# Mutating a minibinder against the SKAP2 PH domain

The surface covered by the binder lay on the PH domain of human Src kinase-associated phosphoprotein 2 (SKAP2). It comprised several strands and their adjoining loops, where lysines and arginines were mixed with aromatic and a few acidic side chains.

Target sequence: FVLKAGYLEKRRKDHSFLGFEWQKRWCALSKTVFYYYGSDKDKQQKGEFAIDGYSVRMNNTLRKDGKKDCCFEISAPDKRIYQFTAASPKDAEEWVQQLKFVLQ

Starting binder, a helical design of 81 residues: SLERDMRRILRKARRLLREAQRPGLTEREKDRINRKIDRLERRLLRLMIRARRRGKKITKKEKKLFKRLKPVFKQILDNVQ

The two are predicted to dock like this:
């Protein structure tokens, strides 16, 4: 059962000098697992992670362009930091609220 | 030479892309591919930095090779990250 789904840009795991730092992903939250796909038509996921033990927050320092207020992150100490740009500030807030609800 | 080294990186990246495109990759396999692409990217960066420090003028062939490398790297990352 999917709690929320939609397109996000997901930040690459490592910073790259080649300049494709953000990757378009169809993302879906199902219970406590966050899934991401190349598109909403893909049957095979690109990856997933359990959000258990993570925190989520808006972060307006991830971009310097007009989308800086559309960004949020899911993080935990000593774990990979997952950073996203949503379609709008409202969309980002909705993702954050949904994730916080699940993580409470 | 820079050109020869870039051609070698391109060949390795194309091989790695074929690995990355296999269906049903495990998380361990994705991690291995991520480590390999990280090494290739770092090698390319070191080559470009060294060329710049030596004042080497980048040839048309080398510019073309760089343009060919970028989409291959992007496709690998799209499959494993």
């Amino acid at each position: 059962f999917v709690l929320k789904a939609g397109y996000l840009e997901k930040r690459r795991k490592d910073h790259s000098f080649l300049g494709f730092e953000w990757q378009k992903r169809w993302c879906a939250l199902s219970k406590t697992v966050f899934y991401y796909y190349g598109s909403d038509k893909d049957k095979q996921q690109k990856g997933e992670f359990a959000i258990d033990g993570y925190s989520v927050r808006m972060n307006n320092t991830l971009r310097k362009d007009g989308k800086k207020d559309c960004c949020f992150e899911i993080s935990a100490p000593d774990k990979r930091i997952y950073q996203f740009t949503a379609a709008s500030p409202k969309d980002a807030e909705e993702w954050v609220q949904q994730l916080k609800f699940v993580l409470q | 030479s820079l050109e020869r080294d870039m051609r070698r990186i391109l060949r390795k990246a194309r091989r790695l892309l074929r690995e990355a495109q296999r269906p049903g990759l495990t998380e361990r396999e994705k991690d291995r591919i991520n480590r390999k692409i990280d090494r290739l990217e770092r090698r390319l960066l070191r080559l470009m930095i060294r060329a710049r420090r030596r004042g080497k003028k980048i040839t048309k062939k080398e510019k073309k090779l760089f343009k060919r490398l970028k989409p291959v790297f992007k496709q690998i990352l799209d499959n494993v990250q």

Nothing was measured at the bench: all structures and binding outcomes were computed. Each variant was made from the parent, meaning the best design at the time, and compared with it. The starting design could not be placed on the target with confidence.

## K70D

K70D was tried, and predicted binding dropped. The mutation reversed a charge on binder helix 3, but neither design had a reliable pose from which to read a cause. Lys70 was kept.

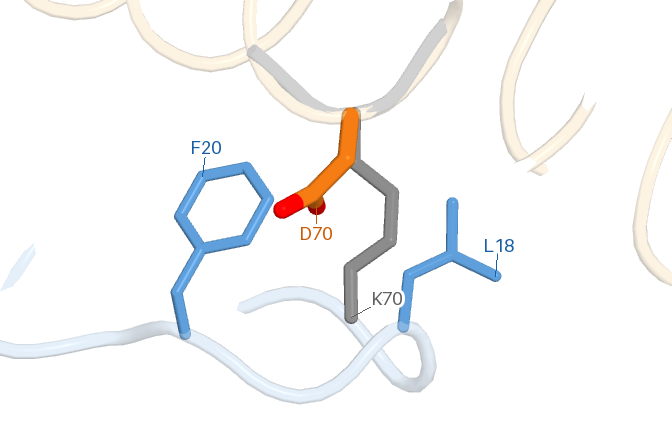
K70D near target Leu18 and Phe20, with the old side chain in gray, the new one in orange and target residues in blue. Each close-up shows one of several predicted models, with close polar atoms joined by dashes; the text counts only contacts that most of the models share.

## Q81N

Modelled binding deteriorated after Q81N. The binder's C-terminal loop residue kept its amide and lost one methylene of reach. Placement on the target remained uncertain, and the mutation was discarded.

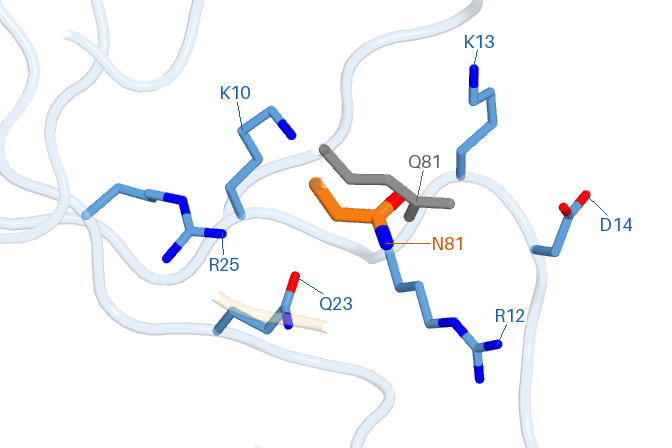
Q81N with target Lys10, Arg12, Gln23 and Arg25.

## E41Q

E41Q was predicted to make the binder stick less tightly. It removed a negative charge from helix 2 with little change in shape. An acid might suit this basic surface, although no dependable contacts were available to confirm that. The parent stood.

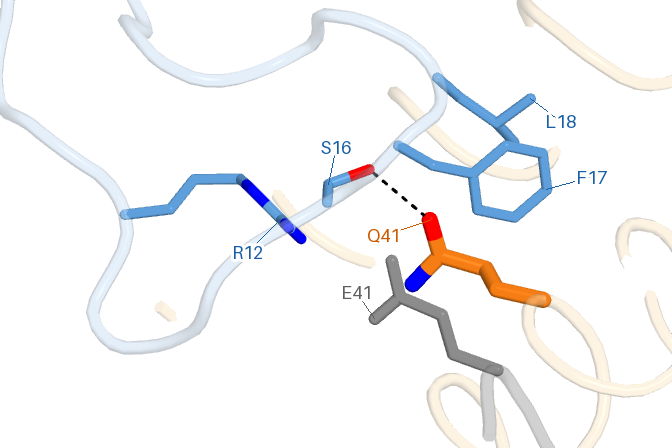
E41Q with target Arg12, Ser16, Phe17 and Leu18.

## D78H

Against the parent, the D78H variant was computed to bind more weakly. An imidazole replaced a small acid near the end of binder helix 3. With both poses unsettled, the effects of charge and bulk could not be told apart, and Asp78 stayed.

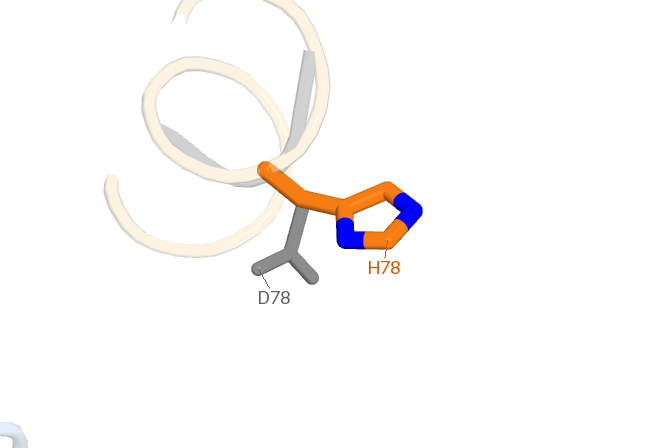
D78H, with the old binder laid onto the new pose and no target residue near enough to draw.

## L77F

With L77F, predicted binding held about steady. This helix 3 position stayed hydrophobic while becoming larger and aromatic. The binder still found no clear seat on the target, and the mutation was not adopted.

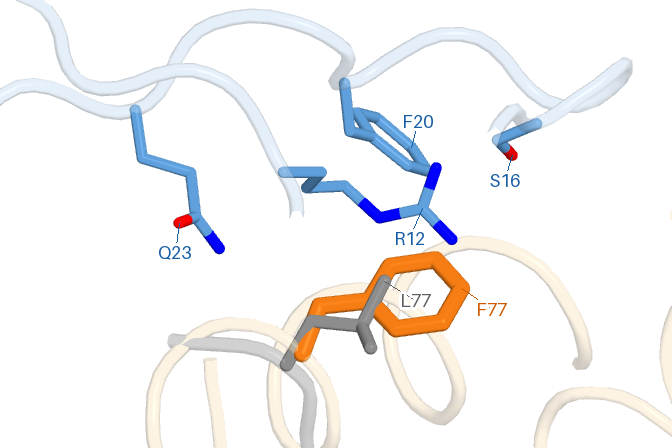
L77F with target Arg12, Ser16, Phe20 and Gln23.

## F66L

Computed binding worsened after F66L. Leucine offered less nonpolar surface than the ring it replaced on binder helix 3, but the poses were too doubtful to show any lost packing. Phe66 was retained.

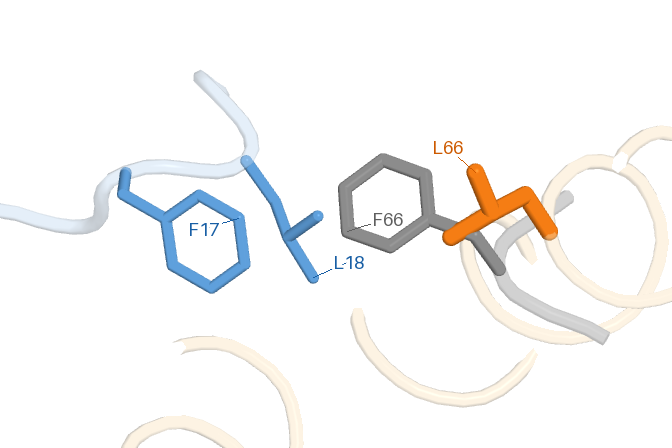
F66L with target Phe17 and Leu18.

## L77Q

Put simply, L77Q loosened the binder's predicted hold, and it was dropped. The complex remained poorly defined. Since phenylalanine had been tolerated here and polar glutamine was not, binder position 77 appeared to prefer a hydrophobic side chain.

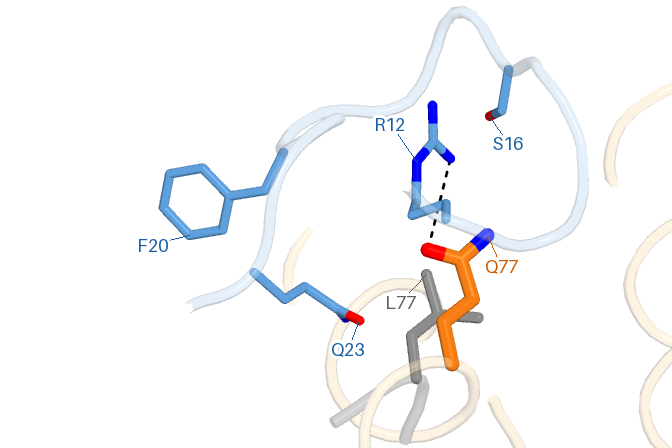
L77Q with target Arg12, Ser16, Phe20 and Gln23.

## L45K and F73S

The variant carrying L45K and F73S was predicted to bind about as well as the parent. Hydrophobic residues on binder helices 2 and 3 became charged and polar, respectively. No trustworthy pose emerged to explain that tolerance, and neither mutation was kept.

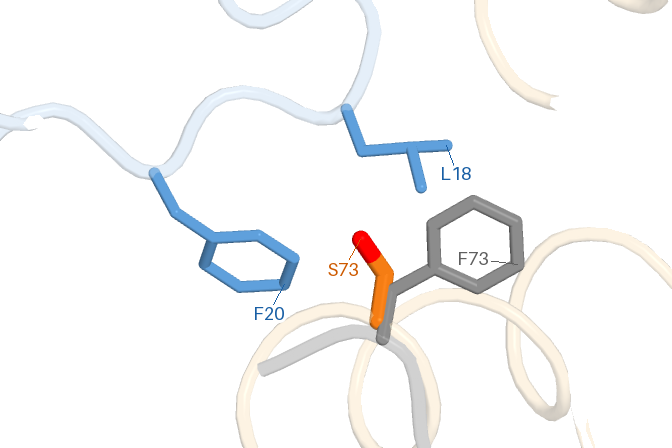
F73S with target Leu18 and Phe20.

## Q81M

Q81M was tried, and predicted binding rose slightly. The binder now took a well-defined pose, in which its terminal Met81 lay against target Arg12, Trp22 and Gln23 and made a backbone hydrogen bond to target Arg25. Methionine is flexible and nonpolar, so it plausibly suited the tryptophan ring and the neighbouring side chains' hydrocarbon stems better than glutamine or asparagine had. This variant became the parent.

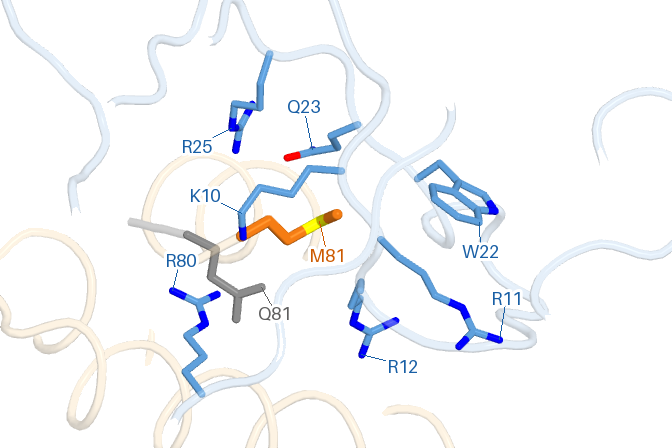
Q81M with target Arg12, Trp22, Gln23 and Arg25.

## V72T

Modelled binding declined after V72T. Binder Val72, on helix 3, had no consistent contact with the target, yet the pose became uncertain when it was replaced. The interface did not explain this, though a hydroxyl might have disturbed the binder's own packing. Valine stayed.

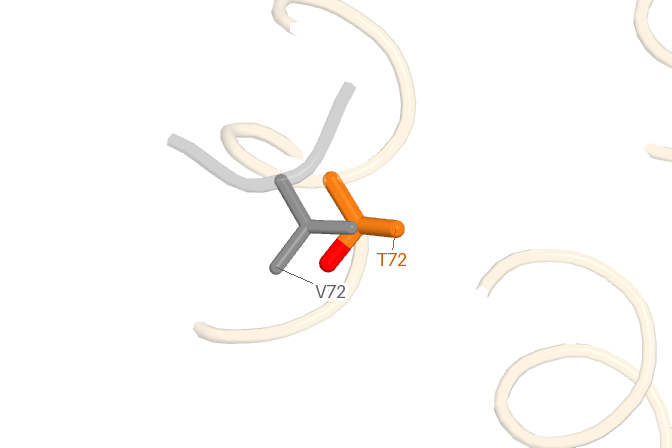
V72T, with no target residue close enough to draw.

## F66Y

F66Y made the binder stick less tightly in the model and was set aside. Binder Phe66 had rested against Phe17 and Leu18 in a target loop, whereas the tyrosine variant had no reliable placement. A hydroxyl may have been costly to bury there. Together with F66L, this suggested a preference for a ring with no polar group.

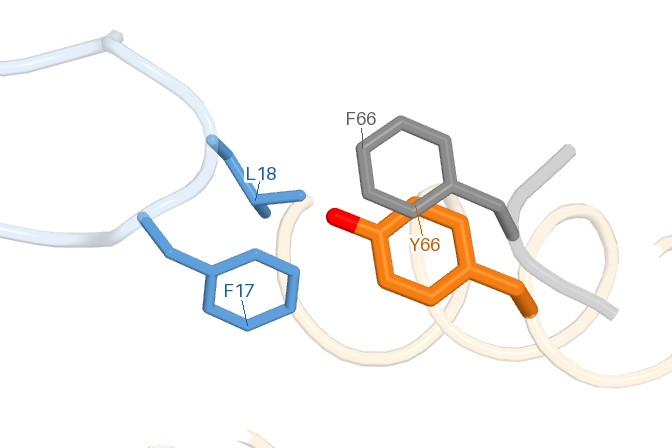
F66Y with target Phe17 and Leu18.

## K70R

Compared with the parent, the K70R variant was expected to bind more weakly. Binder Lys70 had leaned on target Leu18, and with arginine the pose lost definition. The charge was unchanged, so the broader guanidinium may have fitted this parent poorly. Lysine was kept.

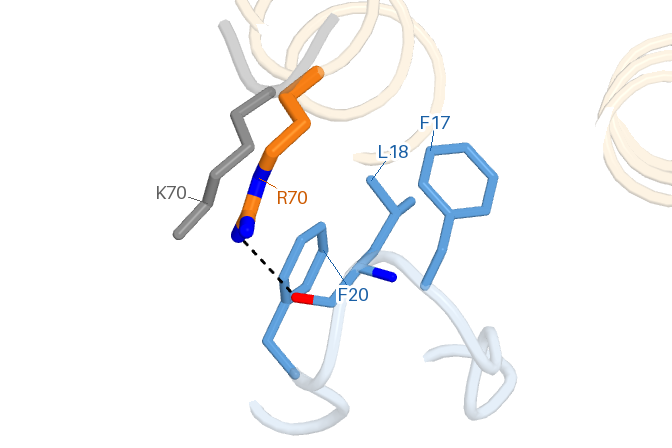
K70R with target Phe17, Leu18 and Phe20.

## D38S and L45K

D38S and L45K were tried together, and predicted binding stayed about level. On helix 2, binder Asp38 had formed salt bridges with target Arg12 and Lys13, while Ser38 touched target His15 instead. Binder Lys45 lay against target Phe17 as leucine had, presumably through its methylenes.

Elsewhere, binder Glu41 lost its bonds to target Lys13 and Ser16, while binder Lys30 and Arg42 gained hydrogen bonds to target Tyr36 and His15, respectively. The gains and losses may have cancelled. The parent was unchanged.

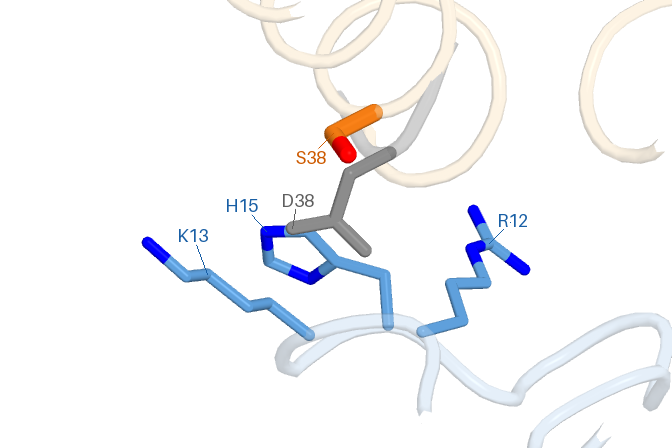
D38S with target Arg12, Lys13 and His15.

## E41N and K70I

Computed binding deteriorated after E41N and K70I, and both were discarded. Binder Glu41 had paired with target Arg12 and Lys13 and hydrogen-bonded to target Ser16 and the backbone of Phe17 and Leu18. Binder Lys70 had touched target Leu18. The variant could not be placed reliably. A shorter, neutral asparagine probably could not sustain the glutamate's network, consistent with E41Q, but K70I may also have contributed.

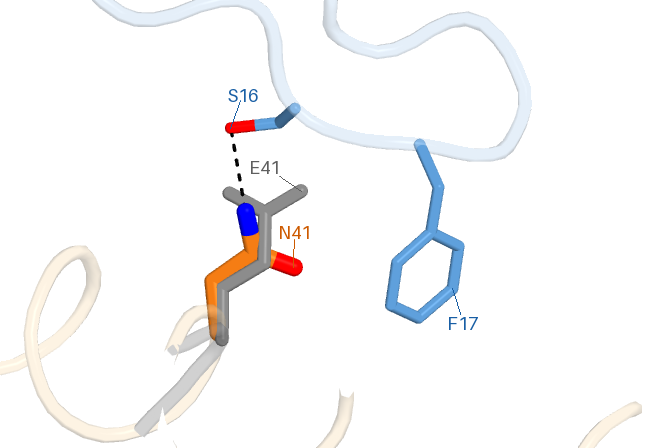
E41N with target Ser16 and Phe17, the old binder laid onto the new pose.

## M81F

M81F left the binder's predicted hold much as before. Binder Phe81 kept the contacts with target Arg12 and Gln23 and the backbone hydrogen bond to Arg25, while trading target Trp22 for packing against Lys10, Arg11 and Arg25. Farther away, binder Glu27 lost its links to target Tyr36 and Arg80. Either large hydrophobic residue seemed acceptable at the terminus, and methionine stayed.

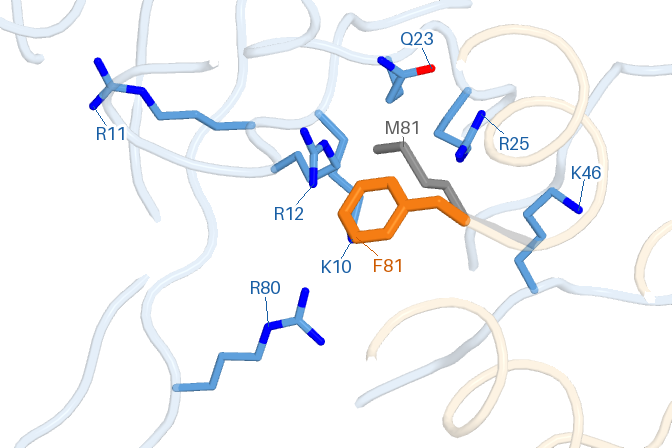
M81F with target Lys10, Arg11, Arg12, Gln23 and Arg25, the old binder laid onto the new pose.

## E27Y and L45M

The variant with E27Y and L45M bound more weakly than the parent in the model. Binder Glu27, on helix 2, had hydrogen-bonded to target Tyr36 and Tyr82 and paired with target Arg80, while binder Leu45 had touched target Phe17. No dependable pose survived. Tyrosine could not supply that salt bridge, a plausible cause, although neither mutation was tested alone. Both were dropped.

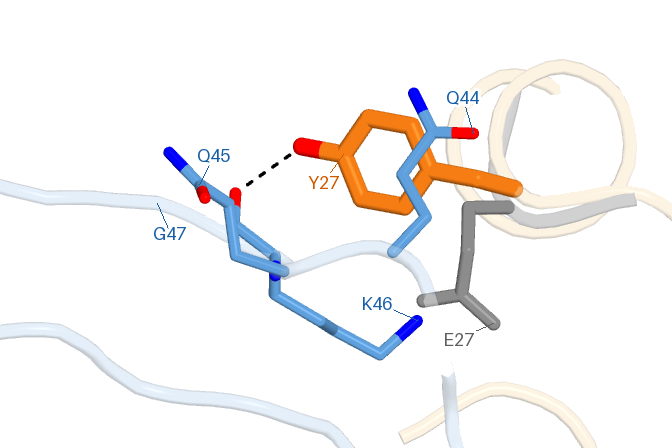
E27Y with target Gln44, Gln45, Lys46 and Gly47, the old binder laid onto the new pose.

## N34E

N34E was tried, and predicted binding rose sharply. Binder Asn34, on helix 2, had only rested against target Arg12. Glutamate kept that contact and added a hydrogen bond to the backbone of target Lys13 and a salt bridge with target Arg80. Its extra reach and negative charge probably let it join these two target loops.

Nearby, binder Asp38 and Glu41 lost their salt bridges to target Lys13, and binder Arg42 gained one with target Asp14. Like charges also drew close: binder Arg35 to target Lys13, and binder Asp38 to target Asp14. The variant, carrying Q81M and N34E, became the parent.

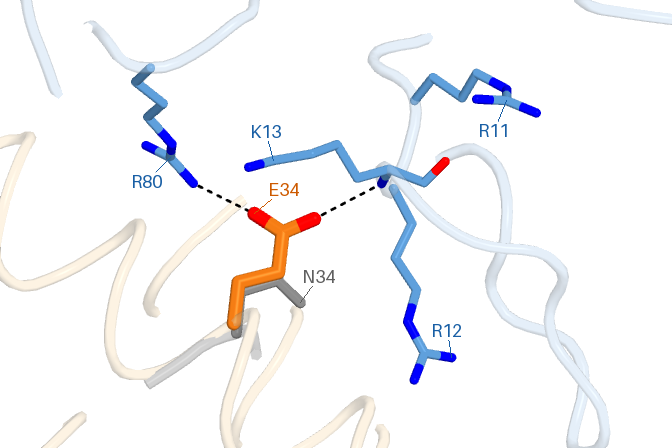
N34E with target Arg11, Arg12, Lys13 and Arg80.

## R35D and K70R

Modelled binding improved after R35D and K70R, and both were carried forward. On helix 2, binder Asp35 turned the like-charge encounter with target Lys13 into a salt bridge. Binder Lys70 had touched target Phe20 in this parent; Arg70 kept that contact, lay against target Leu18 and hydrogen-bonded to its backbone. Binder Glu34 and Met81 also gained packing against target Lys13 and Trp22, respectively.

K70R alone had been unfavorable in an earlier parent. Either the charge reversal outweighed its cost or arginine suited the shifted interface, and the paired mutations could not settle which.

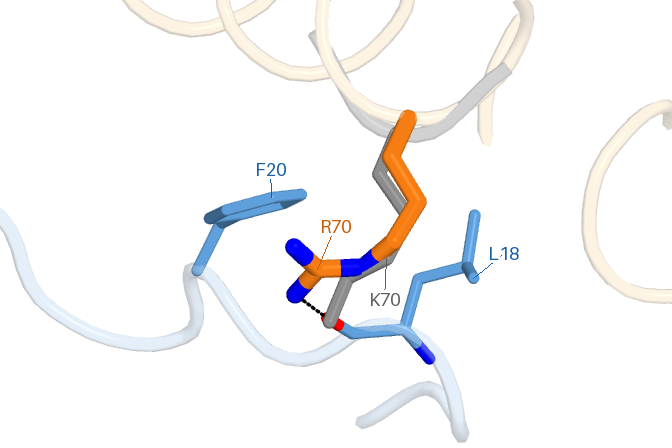
K70R with target Leu18 and Phe20.

## L45R

L45R was predicted to make the binder stick more tightly, and it was kept. Binder Arg45 lay against target Phe17, as leucine and lysine had. Binder Met48 now joined it on that ring, and binder Asp31 gained a salt bridge with target Arg80. Binder Glu41 let go of target Ser16, and binder Asp78 lost a hydrogen bond to target Gln23.

Arginine's flat, charged end can interact favorably with an aromatic face. The contacts did not establish that geometry, however, and the benefit may have come from the surrounding adjustments.

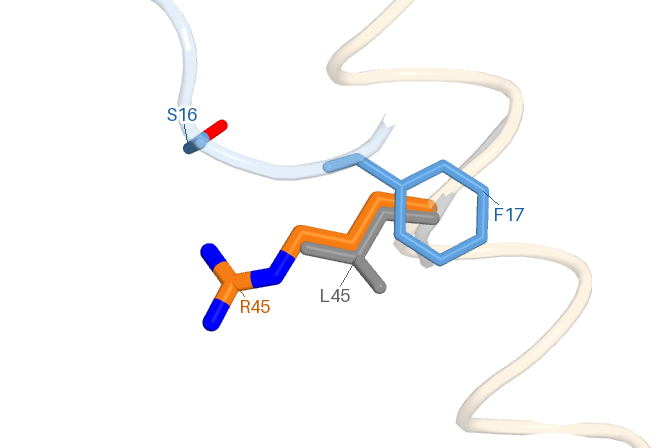
L45R with target Ser16 and Phe17.

## Q81M, N34E, R35D, K70R and L45R combined

The best design carried these five mutations. It had a confidently modelled interface and was predicted to bind far better than the starting design.

Final sequence: SLERDMRRILRKARRLLREAQRPGLTEREKDRIEDKIDRLERRLRRLMIRARRRGKKITKKEKKLFKRLRPVFKQILDNVM

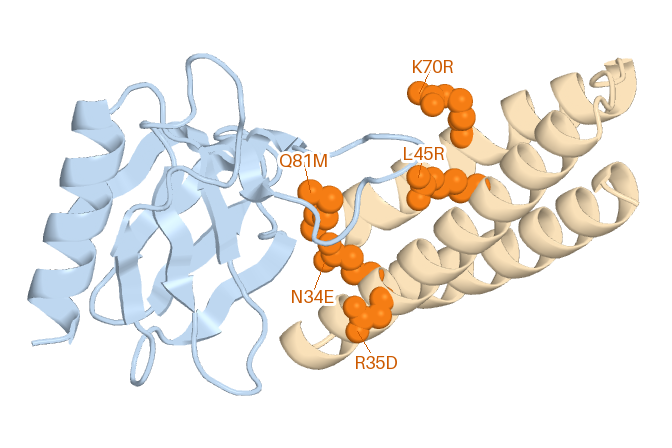
The whole final complex, with the target in pale blue, the binder in pale orange and side chains that differ from the start as orange spheres.

## What the predictions favored

The predictions favored a row of acids along binder helix 2, facing target Arg12, Lys13 and Arg80. Binder Glu34 gave the largest gain, and Glu27, Asp31, Asp35, Asp38 and Glu41 completed the row. Binder Glu34 and Glu41 each combined a salt bridge with hydrogen bonding to the target backbone, while binder Glu27 also engaged target Tyr36 and Tyr82. Charge matching was local: binder Arg42 paired with target Asp14, and binder Asp38, which ended up near that same acid, had been replaceable alongside L45K.

The target's hydrophobic loop residues called for rings or long side chains. Binder Leu44, Arg45, Met48 and Phe66 surrounded target Phe17, while binder Phe66, Arg70, Phe73, Lys74 and Leu77 covered target Leu18 and Phe20 between them. At binder position 81, the predictions favored a large nonpolar residue, either methionine or phenylalanine, against target Arg12 and Gln23.

In the binder, they argued against neutralizing Glu41, replacing Asp78 with histidine, changing Phe66 to leucine or tyrosine, placing an acid at position 70, or putting polar residues at 72, 77 or 81. Replacing Glu27 was also suspect, though it was tested only in a pair. Several of these warnings came from uncertain poses, and the two appearances of K70R showed that a mutation disfavored alone could still be part of a design with better predicted binding.